# Substitutions in an antibody Fv against a Helicobacter DUF86 domain-containing protein

Target, the DUF86 domain-containing protein: MFSQESIEKLKDVRDRIQYIFNICKEHKGISIALEDTEQAQPAIIMHFIVCKENIEKITYYGDDIFEIFSKEEIVGFRGIRNIASHDYDGLNLAIIEKTIREFLPQIKDRIDTFLEQQENVFTHKKAH

Starting Fv, numbered sequentially along each chain: VH: QVQLVQSGAEVKKPGSSVKVSCKASGGTFSDYVYSWVRQAPGQGLEYLGWIDPEIGYTKYNEKFKGRVTITADKSTSTAYMELSSLRSEDTAVYYCARDYYDGFDYSGIAYWGQGTMVTVSS VL: DVVMTQSPLSLPVTLGQPASISCRSSQSLRFSDSTNLLYWFQQRPGQSPRRLIYKASNRASGVPDRFSGSGSGTDFTLKISRVEAEDVGVYYCMQDLHWPFTFGQGTKLEIK

This is the structural model for those sequences.
Amino acid sequence: MFSQESIEKLKDVRDRIQYIFNICKEHKGISIALEDTEQAQPAIIMHFIVCKENIEKITYYGDDIFEIFSKEEIVGFRGIRNIASHDYDGLNLAIIEKTIREFLPQIKDRIDTFLEQQENVFTHKKAH
Amino acid sequence: QVQLVQSGAEVKKPGSSVKVSCKASGGTFSDYVYSWVRQAPGQGLEYLGWIDPEIGYTKYNEKFKGRVTITADKSTSTAYMELSSLRSEDTAVYYCARDYYDGFDYSGIAYWGQGTMVTVSS
Amino acid sequence: DVVMTQSPLSLPVTLGQPASISCRSSQSLRFSDSTNLLYWFQQRPGQSPRRLIYKASNRASGVPDRFSGSGSGTDFTLKISRVEAEDVGVYYCMQDLHWPFTFGQGTKLEIK
Repeated sequence: MFSQESIEKLKDVRDRIQYIFNICKEHKGISIALEDTEQAQPAIIMHFIVCKENIEKITYYGDDIFEIFSKEEIVGFRGIRNIASHDYDGLNLAIIEKTIREFLPQIKDRIDTFLEQQENVFTHKKAH
Repeated sequence: QVQLVQSGAEVKKPGSSVKVSCKASGGTFSDYVYSWVRQAPGQGLEYLGWIDPEIGYTKYNEKFKGRVTITADKSTSTAYMELSSLRSEDTAVYYCARDYYDGFDYSGIAYWGQGTMVTVSS
Repeated sequence: DVVMTQSPLSLPVTLGQPASISCRSSQSLRFSDSTNLLYWFQQRPGQSPRRLIYKASNRASGVPDRFSGSGSGTDFTLKISRVEAEDVGVYYCMQDLHWPFTFGQGTKLEIK
């Protein structure tokens, strides 16, 4: 059972992933959105950074992020942050695009399922 | 370029504790996850646990019933594994290991330390 | 715990001939439709383990192309197309999907 603080951070992670999807849809493609260096690209990168920070806060609240995320996923958000900060002029858009296309959908689905299960447990506990 | 250098061999008595160090170089220490794996003489490999120094997350193999403690010191780029209440069955080479990844392109454990022999005998 | 079963445990091979090592897991290692969290390591005599194959079929940097990995779900194979003298050692499969992460018993490859 995750704390209320951790649930709020997970909801924010889910929402940020959806914002990335919305930006890509609005630009009619992931690669097209990432080519918009003035608006869409920095927004997508900022959402990744916020996801990483929110996941870190869950550990701070004492909840086990390994219940939701695999080891690969836990380090993956840090990997995106590192690419964005260490290789700014040569930002590797192919890796970011692969992440959005191949990893984010299953991550969001897992968060959605976890939050639904937590909501059922929380609602039962409150009704008691 | 990536190098994990472990502390030297130790001989311990049953019931005591051992703390093995793993100094990392080649990259930013807290960007990576560090794992501890042991190998008893003539035997296979056994996973003890891992640490993410950036977020302070640790995960332990419950087989050791809380005898394992894994820590990290960012200021010295060093990971530690402490095993308490030592038994003769804990005689093994203890390895630290580091993952490799590029974004979400994770390739698992990529670098291993040289190993630290811990001998538990009376 | 997920049990990783390797076969054979001892593999004497004539130099230049192929070798094949099997790894079977007690639970599926499928993380996604195309990704299995199965790894192969080589441990030469007196050395630390070395990464060979990650995610079932991807050869690590610096690993000769005579090494290949295949399989999915619960059944995985490491192949060496032509064994060389430097290939002597113990080969381990490992999974990192289910905690605790576990290794196979090891396969000792020797030259006849």

All structures and outcomes here are computational predictions of the interface, not measurements.

## Design 1: heavy V33D and Y34F

In CDR-H1, heavy V33 rests against target K71 and V75, while heavy Y34 has no stable contact. The pair of substitutions ranks far lower than the starting design. No reliable binding mode emerges, so the cause is uncertain, but burying a carboxylate beside target V75 may be costly even with a lysine nearby.

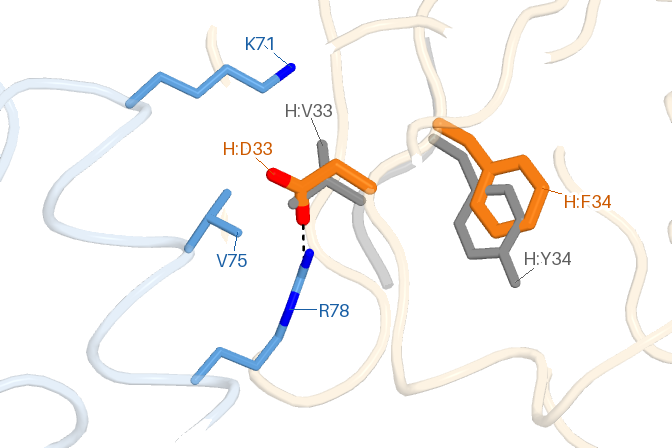
Heavy V33D and Y34F near target K71, V75 and R78, with old side chains gray, new ones orange and target residues blue. Each close-up shows one of several predicted models, with close polar atoms joined by dashes; the description keeps to bonds found in a majority of the models.

## Design 2: heavy D31G and G103P

Heavy D31 in CDR-H1 has a backbone hydrogen bond with target R78 and another hydrogen bond with N82. Heavy G103 in CDR-H3 skims the target around G76, G79 and I80. Predicted affinity falls sharply, and the complex cannot be modelled with confidence. Glycine may loosen one loop, or proline may distort the other.

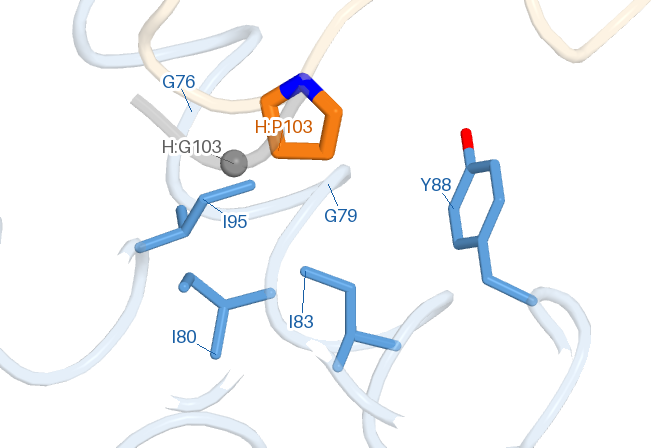
Heavy G103P beside target G76, G79, I80 and I83.

## Design 3: heavy D99E and F104W

In CDR-H3, heavy D99 forms a salt bridge with target K71, and heavy F104 fills a pocket between helices, lined by target E73, G76, F77, I80, T99, F103 and I107. This design ranks far worse. Its placement is uncertain, and either larger side chain could be crowding the interface.

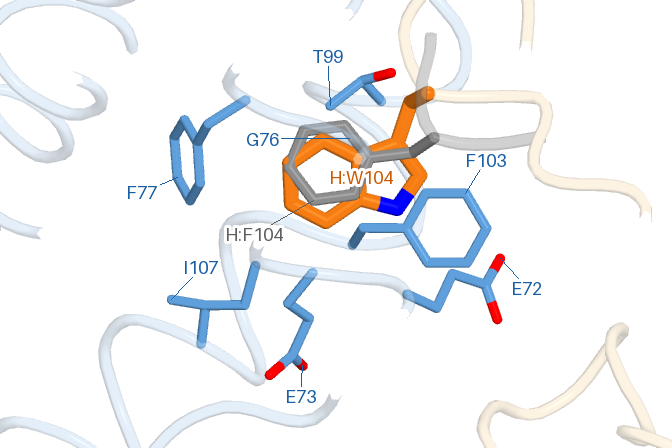
Heavy F104W among target G76, F77, T99, F103 and I107.

## Design 4: heavy S30D and F104W

The same pocket substitution now accompanies one at heavy S30, which only grazes target R78. The ranking is essentially unchanged, and the starting design remains the running best. Tryptophan reaches the same pocket residues as phenylalanine. Its tolerance here suggests that heavy D99E, alone or in combination, caused the previous drop.

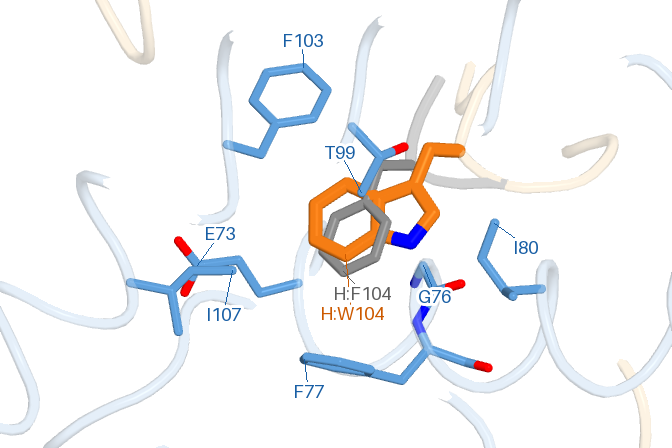
Heavy F104W with target F77, I80, T99, F103 and I107.

## Design 5: heavy D99S, Y101K and F104L

Heavy Y101 lies against target V75 and G79, in the same loop as the salt-bridging heavy D99 and pocket-filling F104. Replacing all three is predicted to impair binding severely. No dependable pose results, plausibly because a charge pair and two aromatic surfaces disappear together.

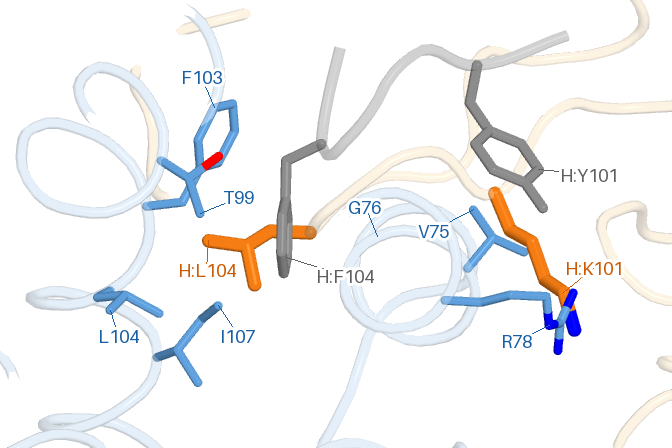
Heavy F104L and Y101K, overlaid on the earlier pose, near target V75, R78, F103 and I107.

## Design 6: heavy Y32V and Y57L, light F101Y

Heavy Y32 brushes target R78. Heavy Y57 in CDR-H2 contacts target T59, D64 and I65 and hydrogen-bonds to D64, while light F101 in CDR-L3 meets target F66 and K71. The design ranks lower. Heavy V32 stays marginal, heavy L57 reaches only target F66, and light Y101 keeps only target K71. New polar contacts elsewhere apparently cannot repay the lost packing and hydrogen bonding.

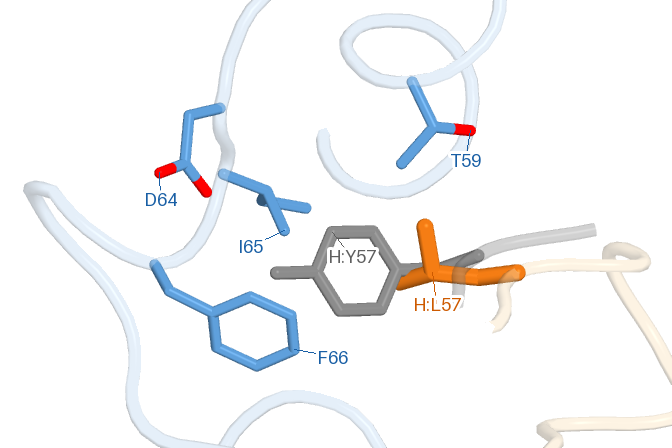
Heavy Y57L beside target T59, D64, I65 and F66.

## Design 7: heavy D52Y, light L37Y

Heavy D52 in CDR-H2 pairs with target R78, and light L37 in CDR-L1 scarcely reaches target E72. Predicted affinity holds about level, and neither substitution is kept. Heavy Y52 trades the salt bridge for packing against target I74 and V75, while light Y37 hydrogen-bonds to target E72. Gains and losses seem to cancel.

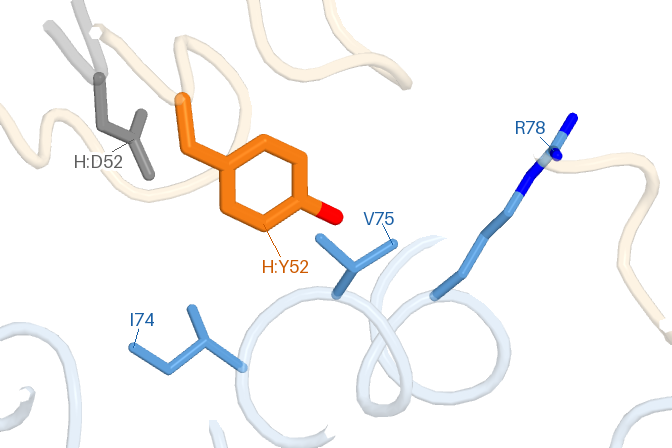
Heavy D52Y near target I74, V75 and R78.

## Design 8: heavy I55V and Y57S

Heavy I55 leans on target E56, and heavy Y57 covers the patch around target D64. Shrinking both lowers predicted affinity greatly and leaves no trustworthy complex. Together with design 6, this suggests that CDR-H2 needs its bulk, though neither design isolates heavy Y57.

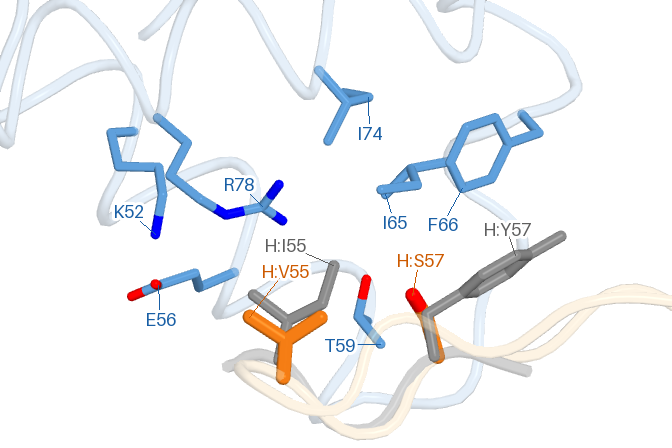
Heavy Y57S and I55V near target E56, T59, I65 and F66.

## Design 9: heavy D102F, light F31Y

Heavy D102 in CDR-H3 sits against target I95, and light F31 in CDR-L1 against target S70 and E73. The design ranks higher and becomes the running best, carrying both substitutions forward.

Heavy F102 contacts target I83 and I95, a nonpolar surface that should suit a ring better than a carboxylate. Light Y31 keeps its ring and adds hydrogen bonds to target E73 and R110. Either or both may account for the gain.

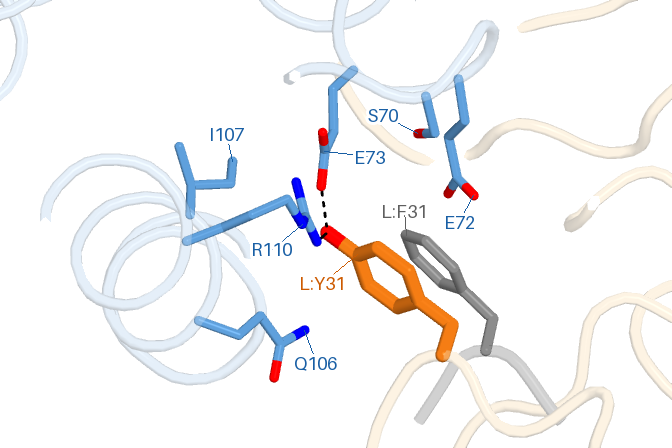
Light F31Y with target S70, E73, Q106 and R110.

## Design 10: light S32L, D33R and D96S

Light S32 grazes target Q106, while light D33 in CDR-L1 and D96 in CDR-L3 have no persistent contacts. The result ranks far below the running best. Light L32 gains packing against target F103 and Q106, light S96 hydrogen-bonds to target E72, and the heavy chain loses a little packing. These contacts do not explain so large a drop.

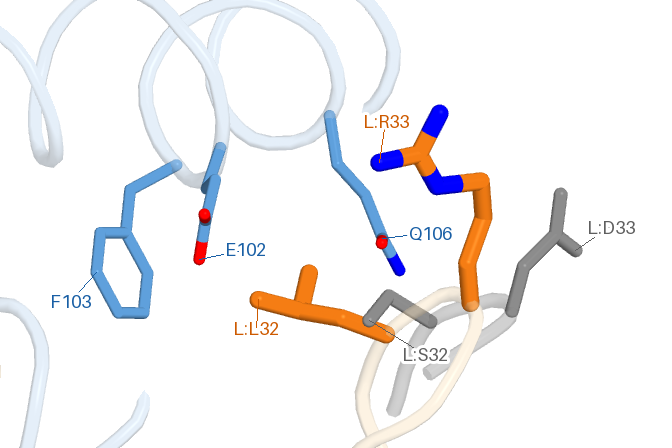
Light S32L and D33R near target E102, F103 and Q106.

## Design 11: light D33R and L37S

Light D33 makes no lasting contact, and light L37 lies at the edge of target E72. Predicted affinity rises, and both substitutions enter the running best. Neither new residue steadily touches the target, so the contacts offer no explanation. A more positive loop might suit nearby acidic residues such as target E102.

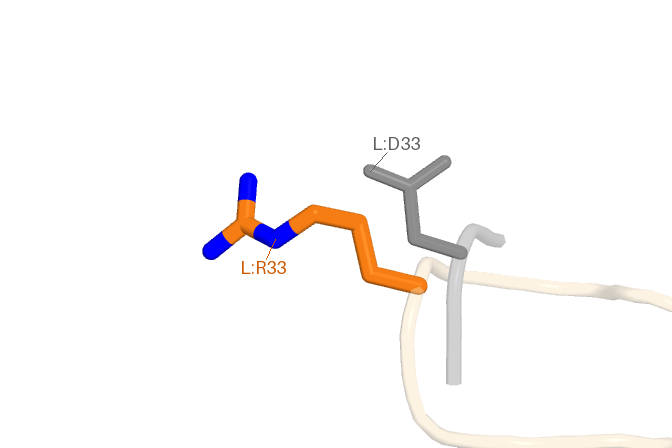
Light D33R, with no target residue close enough to draw.

## Design 12: heavy D105E, light S32L and S34V

Heavy D105 in CDR-H3 and light S34 in CDR-L1 lack stable contacts, and light S32 just reaches target Q106. The combination is predicted to improve binding, and all three join the running best.

The longer heavy E105 reaches target I95 and forms a salt bridge with K98. Light L32 and V34 cover target F103 and its neighbors Q106 and E102, and light R33 now hydrogen-bonds to target Q106. The wider footprint on this helix probably outweighs losses that include the bridge from heavy D99 to target K71. Since light L32 and R33 are accommodated here, light D96S becomes the main suspect in design 10.

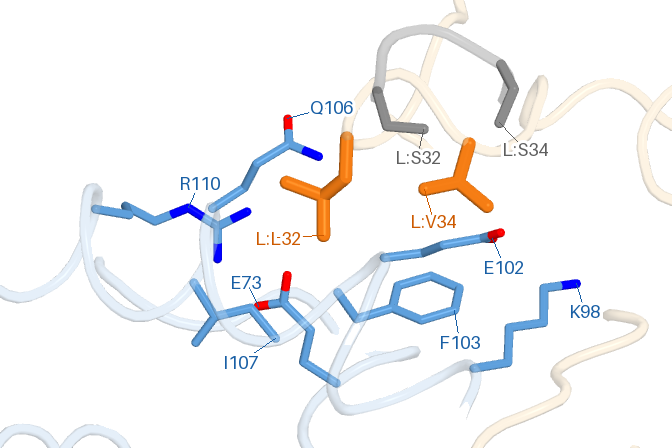
Light S32L and S34V beside target E102, F103 and Q106.

## Design 13: heavy F102Y and F104W, light S37L

In the running best, heavy F102 contacts target N92 and I95, heavy F104 occupies its pocket, and light S37 brushes target E72. Predicted affinity is far lower. Heavy Y102 gains a hydrogen bond to target D87, heavy W104 loses target I80, and light L37 remains peripheral. Tryptophan was tolerated in design 4, so the cost may come from its new context, the added hydroxyl or the restored leucine.

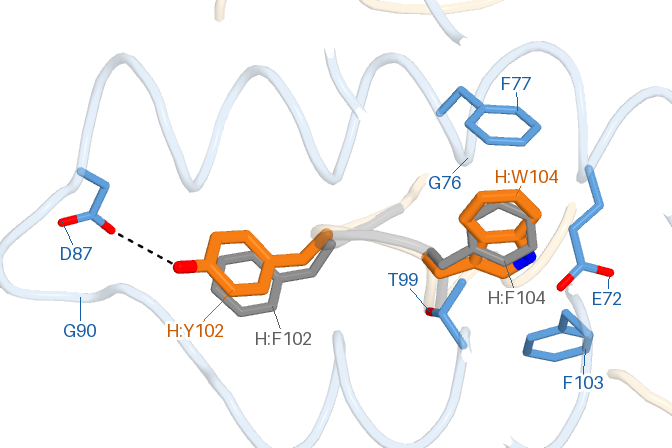
Heavy F104W and F102Y with target F77, D87, T99 and F103.

## Design 14: heavy S30R and Y101R

Heavy S30 lies at the fringe of target R78, and heavy Y101 covers target V75 and G79. The design ranks much worse. Heavy R30 adds no contact, and heavy R101 keeps only target V75. A ring probably fits the flat helix surface at target G79 better, and target R78 may repel both arginines.

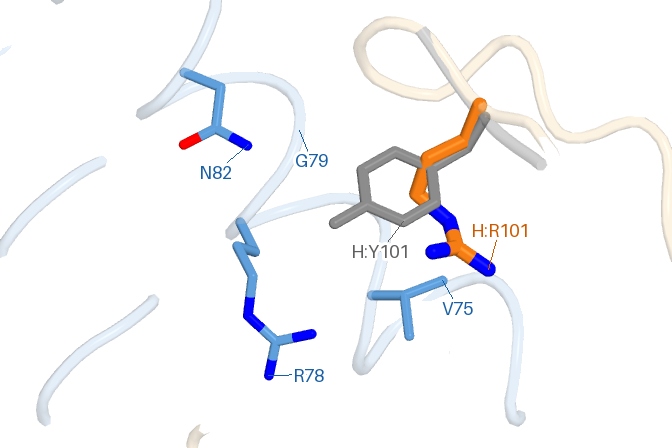
Heavy Y101R near target V75, R78, G79 and N82.

## Design 15: heavy V33W, D52N and F104N

Heavy V33 touches target K71, heavy D52 bridges to target R78, and heavy F104 sits between the target helices. Predicted affinity falls steeply, with no credible pose. Asparagine is a poor match for a largely nonpolar pocket, and tryptophan may not fit valine's space. Losing the salt bridge may matter less, given design 7.

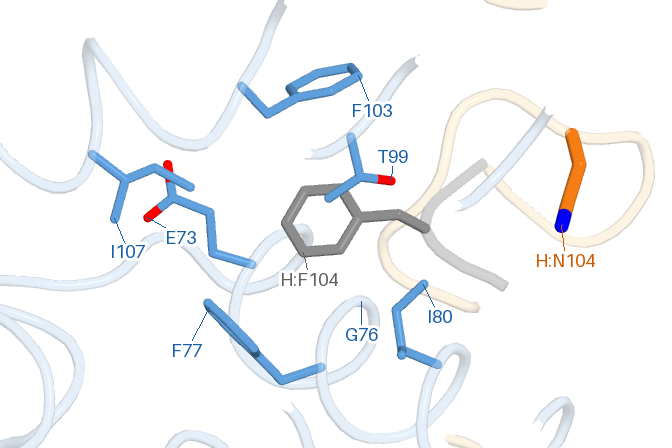
Heavy F104N, overlaid on the earlier pose, among target F77, I80, F103 and I107.

## Design 16: heavy Y57F and G103Y, light K55N

Heavy Y57 hydrogen-bonds to target D64, heavy G103 skims the helix around target G79, and light K55 in CDR-L2 pairs with target E72. These substitutions are predicted to impair binding greatly. Heavy Y103 gains broad contact, including target I80, I83 and I96, but heavy F57 and light N55 lose the polar interactions, and heavy F104 loses target I107. The new ring may disturb the neighboring pocket, or simply fail to offset those losses.

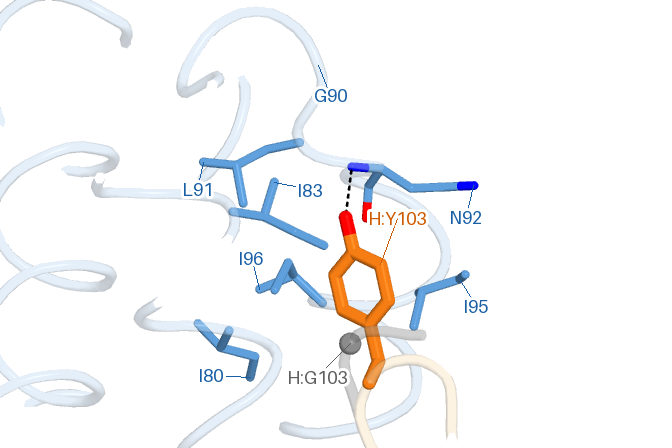
Heavy G103Y among target I80, I83, N92, I95 and I96.

## Design 17: heavy W50I and Y101H, light F101Q

Heavy W50 in CDR-H2 and light F101 both press against target F66 and K71, while heavy Y101 covers target V75 and G79. The design ranks far lower. Heavy I50 loses contact, light Q101 only grazes target K71, and heavy H101 hydrogen-bonds to the backbone of target V75 but leaves G79. Lost aromatic packing is the likely cause.

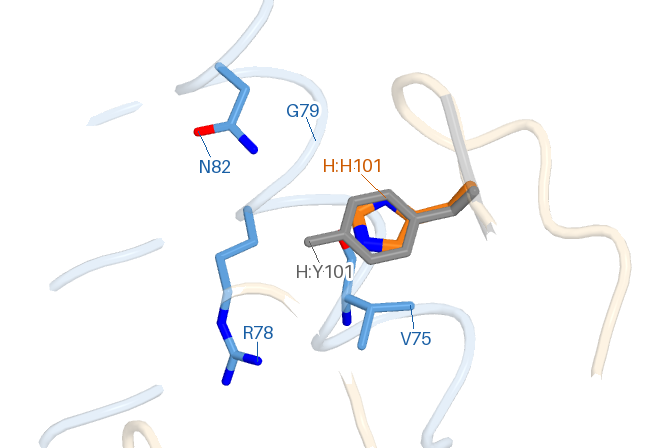
Heavy Y101H beside target V75, R78, G79 and N82.

## The final design

Design 12 is the overall best and ranks far higher than the start. It carries heavy D102F and D105E with light F31Y, S32L, D33R, S34V and L37S.

Final sequence: VH: QVQLVQSGAEVKKPGSSVKVSCKASGGTFSDYVYSWVRQAPGQGLEYLGWIDPEIGYTKYNEKFKGRVTITADKSTSTAYMELSSLRSEDTAVYYCARDYYFGFEYSGIAYWGQGTMVTVSS VL: DVVMTQSPLSLPVTLGQPASISCRSSQSLRYLRVTNSLYWFQQRPGQSPRRLIYKASNRASGVPDRFSGSGSGTDFTLKISRVEAEDVGVYYCMQDLHWPFTFGQGTKLEIK

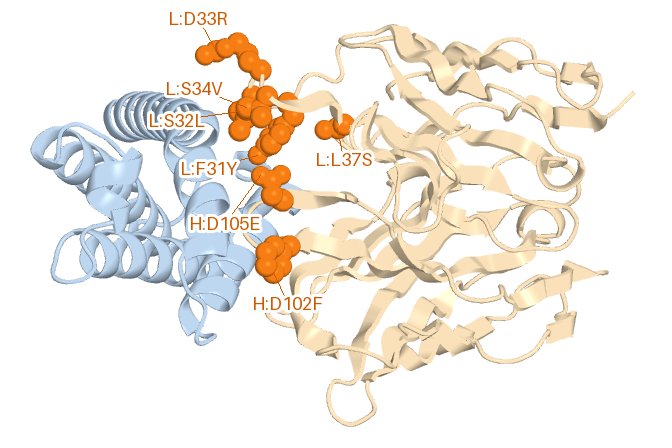
The final complex, with the target pale blue, the binder pale orange and side chains that differ from the start as orange spheres.

## What this target wants from a binder

The predictions favor an aromatic core: heavy F104 in the pocket between helices, heavy Y101 over target V75 and G79, heavy W50 and light F101 against target F66 and K71, and heavy Y57 beside target D64. Around it, the best design pairs heavy D52, K59 and E105 with target R78, D64 and K98, respectively, and light K55 with target E72.

The predicted gains come from groups of substitutions at the rim. They favor a nonpolar ring at heavy 102, a hydrogen-bonding tyrosine at light 31, aliphatic side chains at light 32 and 34, and arginine at light 33 together with serine at light 37.

The predictions argue against shrinking the core aromatics, placing positive charge near target R78, or replacing heavy V33, D99 or G103 or light D96, although each warning rests on combined substitutions. Added contacts alone do not ensure higher predicted affinity.